# Fitting a nanobody to a LON substrate-binding domain

Strand edges, charged side chains and hydrophobic patches lie close together at this site. A binder must therefore bury greasy surface while finding partners for the polar groups it takes away from water. The target was a LON peptidase substrate-binding domain-containing protein from Aliagarivorans, and the binder was a nanobody.

Target sequence: MQLPLFPLSMLLLPGGLSKLRIFEPRYQRLVSLATSSGQGFILTPATEDYELGVRCYINDFEQLEDGLLGIDICAEQRVNINNVYRDDDGLNFAECEIAPDWQWQQQTASEQLSRQLENLLAQHPCYADHPEARHLDSPGWCICRWLELLPFSNEARAHILSEDNPVVLEHLAEQLAAAITQA

Starting nanobody: QVQLQESGGGLVQAGGSLRLSCAASGRTFLIHYMGWFRQAPGKEREFVAAVEWVEGETYNADSVKGRFTISRDNAKNTVSLQMNSLKPEDTAVYYCAATTLNSFPSSKYAYWGQGTQVTVSS

Predicted complex (target, then binder):
């Protein structure tokens, strides 16, 4: 399938929410295309090579106080990016296919992770306003939310997104949770 | 908890320059974006510029493109706004903002400084 591509210096993983402020005409066009098709867009770390991304949907819009466009987005599936095409206005499009979901191993330390995550999410703007989007009983959901909390380099973000072994991500999330709660 | 402190505001003639600075303290390792908003009397607060903390990518409102430059110093946890070719319509209180989320700063979801006045006389 071919979808608009949004390279951005952020990490958003399946089940994640974000709010974006749209500045550039090409990304205003991305919002229009994603909305009218109902097919969403691909968010990917702003690296030199786009190998993986996440398919996102626009759940809401607002005109912000300064006249800029605000959008609420949700991430659903990881995608493999097979090719990238660029239009005259600089908007990229990705030929992509849905990647397999991570097969999370278990709910080991995920219950401990979920309690501390709940405390942080009570103050998280995207999740505080949307309690129905919080899946604290899902180990995979919690792991992804922990992986999103620290600002990584785009290279590290792409590495996380491309990791096929969910145990690696489970361990990384536990390490991040320990570091964040100790600080 | 992230705390923000602005400095560098003041009075300047049209065509002049100012440099604003903002220092962050507290749990600064959680900062994803820092930036500047401004509010003129009787107007809504508006976006001016932002920088992504790790990669250093910058974003500017159309009204200040080519005139204002945002920069960051990760070692000092500071962000600066170099304002050149100032116009009377740039007169406002300038607020530093930071977010600890994978979201762009907004009035609802960011940490804010107390503001610094910039006045541009004709």
């Amino acid at each position: 399938m071919q979808l608009p591509l949004f390279p951005l210096s952020m990490l958003l993983l399946p089940g994640g929410l974000s709010k974006l402020r749209i500045f550039e005409p090409r990304y205003q066009r991305l919002v229009s295309l994603a909305t009218s098709s109902g097919q969403g867009f691909i968010l990917t770390p702003a690296t030199e090579d786009y190998e993986l991304g996440v398919r996102c949907y626009i759940n809401d819009f607002e005109q912000l106080e300064d006249g800029l466009l605000g959008i609420d987005i949700c991430a659903e599936q990881r995608v493999n990016i097979n090719n990238v095409y660029r239009d005259d206005d600089g908007l990229n499009f990705a030929e992509c296919e849905i990647a397999p979901d991570w097969q999370w191993q278990q709910q080991t330390a995920s219950e401990q992770l979920s309690r501390q995550l709940e405390n942080l999410l009570a103050q998280h703007p995207c999740y505080a306003d949307h309690p129905e989007a919080r899946h604290l009983d899902s180990p995979g959901w919690c792991i992804c939310r922990w992986l999103e909390l620290l600002p990584f380099s785009n290279e590290a973000r792409a590495h996380i997104l491309s990791e096929d072994n969910p145990v690696v991500l489970e361990h990384l999330a536990e390490q991040l949770a320990a570091a964040i709660t100790q600080a | 908890q992230v705390q923000l402190q602005e400095s560098g505001g003041g009075l300047v003639q049209a065509g002049g320059s100012l440099r604003l600075s903002c220092a962050a303290s507290g749990r600064t390792f959680l900062i994803h974006y820092m930036g500047w908003f401004r509010q003129a009397p009787g107007k809504e607060r508006e976006f001016v510029a932002a920088v992504e903390w790790v990669e250093g990518e910058t974003y500017n409102a159309d009204s200040v493109k080519g005139r204002f430059t945002i920069s960051r110093d990760n070692a000092k946890n500071t962000v600066s706004l170099q304002m050149n070719s100032l116009k009377p319509e740039d007169t406002a209180v300038y607020y530093c903002a930071a977010t600890t989320l994978n979201s762009f700063p907004s009035s609802k979801y960011a940490y804010w400084g107390q503001g610094t006045q910039v006045t541009v006389s004709s």

Every structure and binding outcome here came from computation, not measurement. Numbering runs sequentially along each chain, without an antibody scheme. Each trial edited the nanobody and was compared with the reference, the best design up to that point.

## 1. F29I

The F29I mutation boosted predicted affinity and became the reference. In CDR1, phenylalanine had rested on target A183, whereas isoleucine lay against target L150. The smaller, branched side chain probably fitted this hydrophobic patch more comfortably.

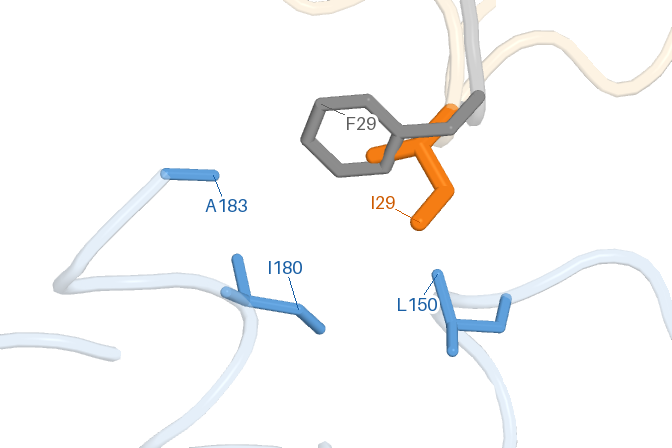
F29I near target L150, I180 and A183, with the old side chain gray, the new one orange and target residues blue. The close-ups each come from a single predicted structure, whose polar contacts are dashed; the text follows the consensus of the predictions, so the two can differ.

## 2. Y59K

Introducing Y59K brought a decline in predicted binding. This CDR2 position still touched target F23, and lysine added a salt bridge to target E24. An exposed ion pair may have been poor compensation for losing an aromatic ring beside F23.

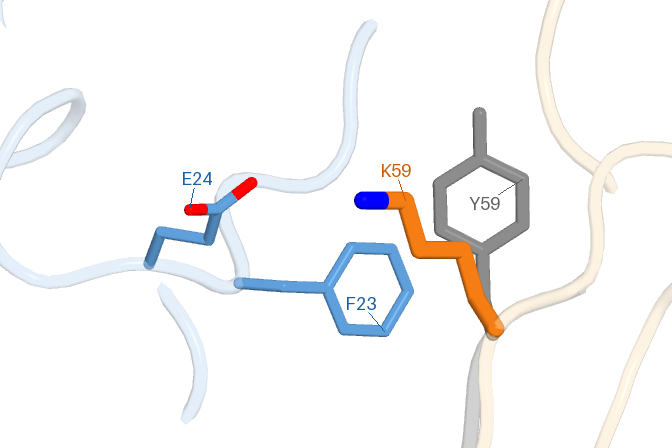
Y59K with target F23 and E24.

## 3. N102S+Y109K

Predicted binding with N102S+Y109K worsened. In CDR3, S102 preserved the hydrogen bonds to target L11 and S18 and added contact with M10. K109 gave up tyrosine's contact with target K19 and formed a salt bridge to D129. Binder S103 also lost its bond to the K19 backbone, a possible cost that could not be assigned to either edit.

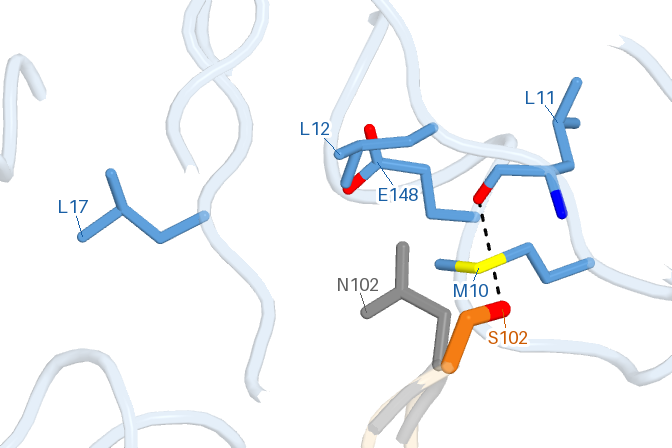
N102S among target M10, L11, L12, L17 and E148.

## 4. E55D

Carrying E55D, the nanobody was predicted to bind far less readily. The CDR2 glutamate had touched target S9 and N154 and hydrogen-bonded to the N154 backbone. Aspartate lost S9 but kept that bond, adding contact with S153, a further bond to N154 and a salt bridge to R157. Glutamate's extra reach may have mattered, but these contacts did not explain so large a drop.

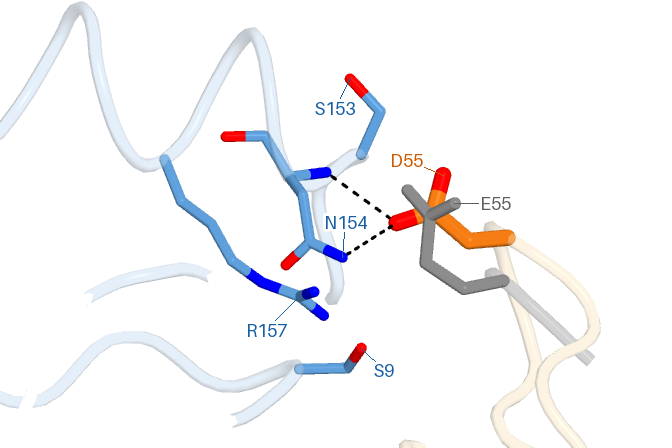
E55D with target S9, S153, N154 and R157.

## 5. E55Y+S103T

The E55Y+S103T change seemed to hurt predicted binding badly. No reliable pose emerged, so new contacts could not be read. Tyrosine replaced the acid beside target N154, while threonine added a methyl group where serine had bonded to target S18 and K19. Either could have crowded its site.

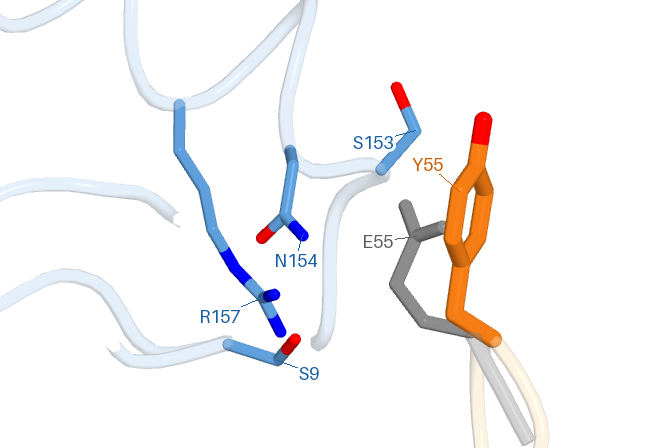
E55Y, laid onto the earlier design's pose, with target S9, S153, N154 and R157.

## 6. I31L+F104L

The I31L+F104L pair compromised predicted affinity. Position 31 in CDR1 only grazed target P151, before and after. In CDR3, L104 still lay against target R21 and F23 but lost phenylalanine's backbone-to-backbone hydrogen bond with K19. That loss was the likelier cause, although neither edit was tested alone.

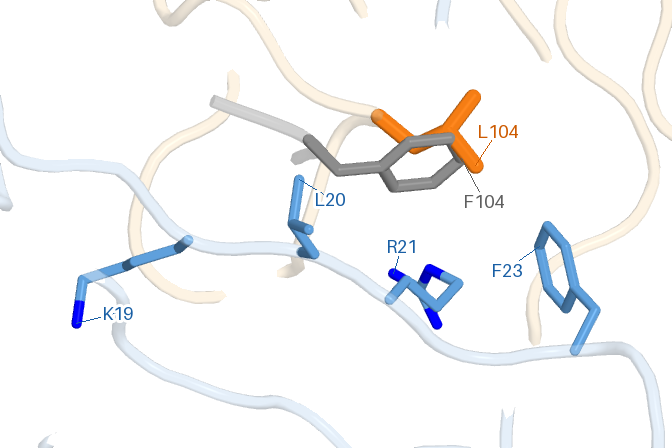
F104L with target K19, L20, R21 and F23.

## 7. S106L

Introducing S106L lowered predicted binding. The CDR3 serine had only brushed target R21, to which L106 made a backbone hydrogen bond. Binder F37 and P105 gained contact with R21 while F104 lost it, suggesting that the larger residue rearranged the loop unfavorably.

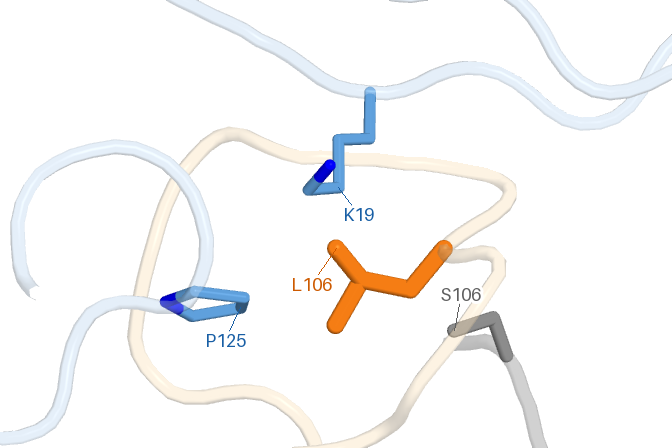
S106L, with the old binder laid onto the new pose, near target K19 and P125.

## 8. E57W

Predicted binding with E57W worsened sharply, and the complex could not be modelled with confidence. The CDR2 glutamate had hydrogen-bonded to target S9. A bulky indole cannot accept hydrogen bonds as a carboxylate does, and it may also have lacked room.

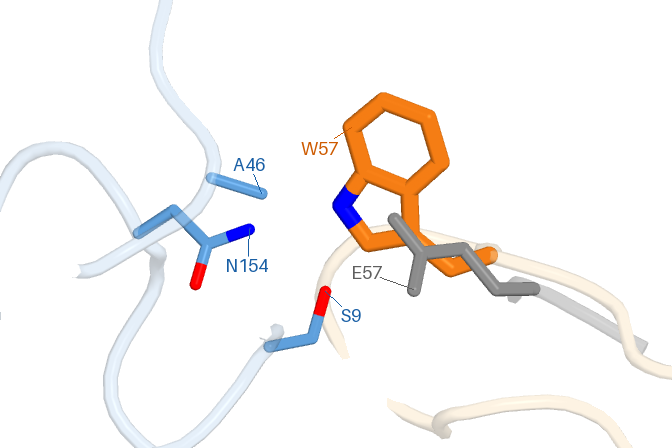
E57W with target S9, A46 and N154.

## 9. L101A+Y109D

Carrying L101A+Y109D, the nanobody was predicted to bind more readily, and both CDR3 edits entered the reference. L101 had touched target L121, H124 and L149, whereas alanine touched H124 and P125. D109 kept tyrosine's contact with P125 but lost K19. In the framework, binder F47 gained a backbone hydrogen bond to target E65.

Smaller side chains may have let the loop settle, or the added negative charge may have suited nearby target K19. Neither edit could take the credit alone.

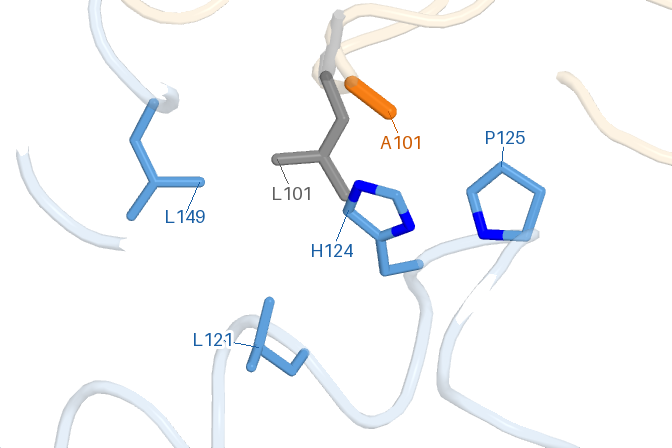
L101A with target L121, H124, P125 and L149.

## 10. S107G

The S107G change seemed to hurt predicted binding. This CDR3 serine had only grazed target E65, and glycine only grazed R21. Elsewhere, the backbone bond from binder F47 moved from target E65 to D66. Glycine may have loosened the loop, since little direct contact was at stake.

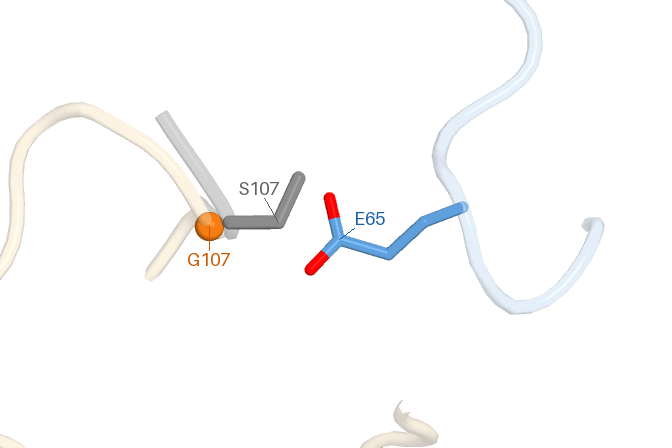
S107G with target E65.

## 11. F104L+S107K

The F104L+S107K pair severely compromised predicted affinity. L104 again lost the backbone bond with target K19, and K107 found no lasting partner, despite the acidic E65 that serine had brushed. Binder S103 also lost its bonds to target S18 and K19. Together, the edits apparently loosened CDR3's hold on the strand.

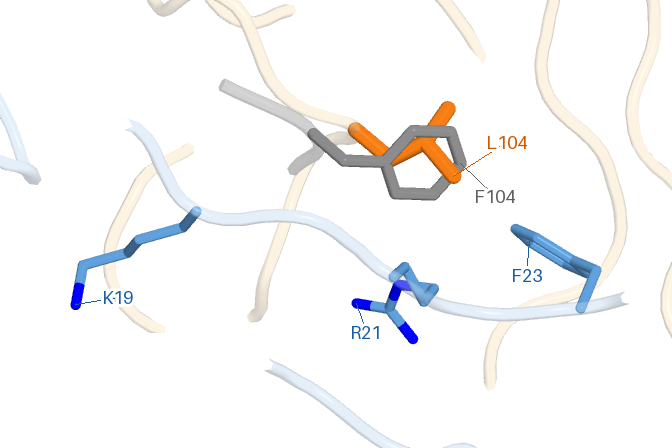
F104L with target K19, R21 and F23.

## 12. R27S+S103D

Introducing R27S+S103D brought a decline in predicted binding. In CDR1, serine lost arginine's faint contacts with target L120, I180 and T181. D103 kept the hydrogen bonds to target S18 and the K19 backbone but leaned on S18 instead of K19. Partly burying a charge may have been costly, though the edits' effects could not be separated.

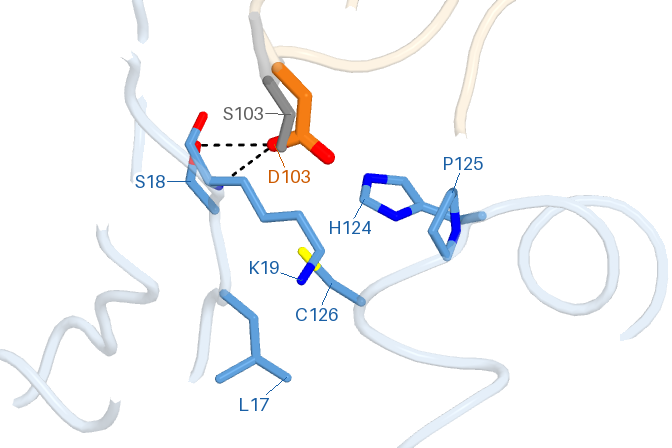
S103D with target L17, S18, K19, H124, P125 and C126.

## 13. Y59V+F104V

Predicted binding with Y59V+F104V worsened. Both valines still touched target F23, but V104 lost contact with R21 and the backbone bond with K19. Short, branched side chains probably covered this surface less well than the rings had, with the share of each edit unknown.

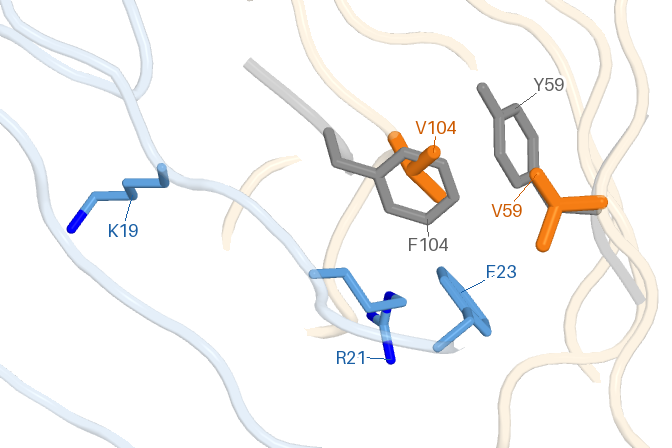
Y59V and F104V with target K19, R21 and F23.

## 14. S103G

Carrying S103G, the nanobody was predicted to bind less readily. Serine had hydrogen-bonded to target S18 and the K19 backbone, while glycine merely brushed K19. Binder A101 and N102 gained contacts, apparently too little to make up for the missing hydroxyl.

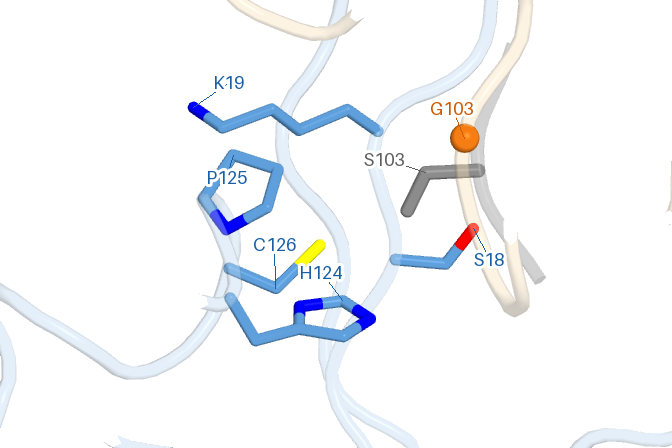
S103G with target S18, K19, H124, P125 and C126.

## 15. F104H

The F104H change seemed to help predicted binding, and it became the reference. Histidine kept the backbone bond with target K19 and the contact with R21, traded F23 for L20, and added a hydrogen bond to the R21 backbone. A flat ring may have preserved the strand pairing that the leucine and valine variants lost, while its nitrogen offered a polar partner that phenylalanine lacked.

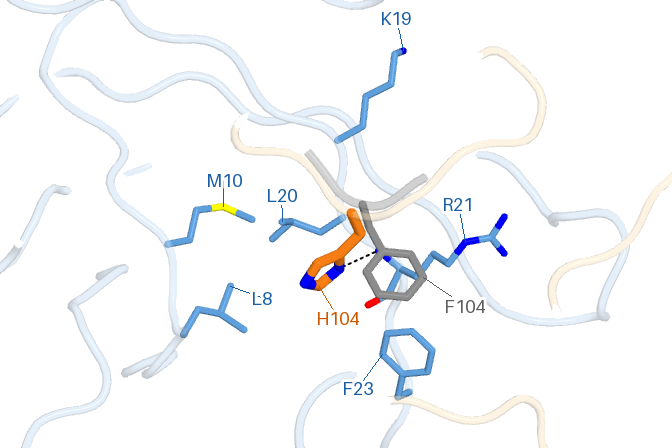
F104H with target L8, M10, K19, L20, R21 and F23.

## What the target wants

The best design combined F29I+L101A+Y109D+F104H. It had a confidently modelled interface and was predicted to bind far better than the start.

Final nanobody: QVQLQESGGGLVQAGGSLRLSCAASGRTILIHYMGWFRQAPGKEREFVAAVEWVEGETYNADSVKGRFTISRDNAKNTVSLQMNSLKPEDTAVYYCAATTANSHPSSKDAYWGQGTQVTVSS

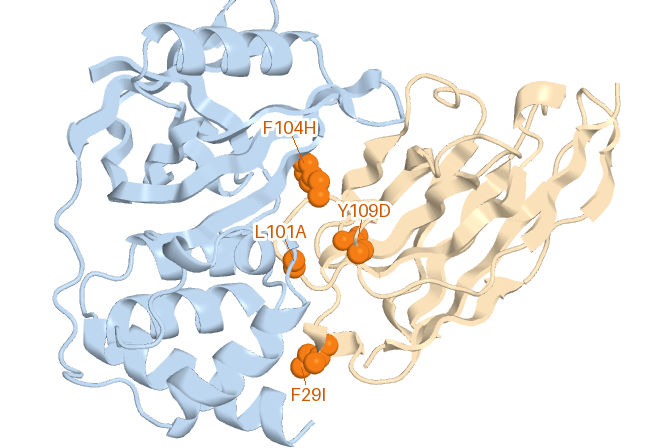
The final complex, with the target pale blue, the binder pale orange and side chains that differ from the start as orange spheres.

The predictions favored a CDR3 held against the target strand from S18 to R21, with binder N102 bonding to it, a small hydroxyl at 103 and a polar ring at 104. Alanine at 101 and aspartate at 109 were favored as a pair, and serine was preferred at 106 and 107.

In CDR2, the predictions favored glutamates at 55 and 57 near target S9 and N154, with tyrosine at 59 against target F23. In CDR1, they favored a branched hydrophobe at 29 against target L150. Untested binder positions also carried the modelled interface: L30 on target I180, H32 and V54 around P151, E52 paired with R157, and framework F47 on R21 and F23.

The predictions argued against glycine at 103 or 107, aliphatic replacements at 104, a shortened acid at 55 and bulk at 57 or 106. New salt bridges were a poor guide, since every variant that gained one was predicted to bind worse.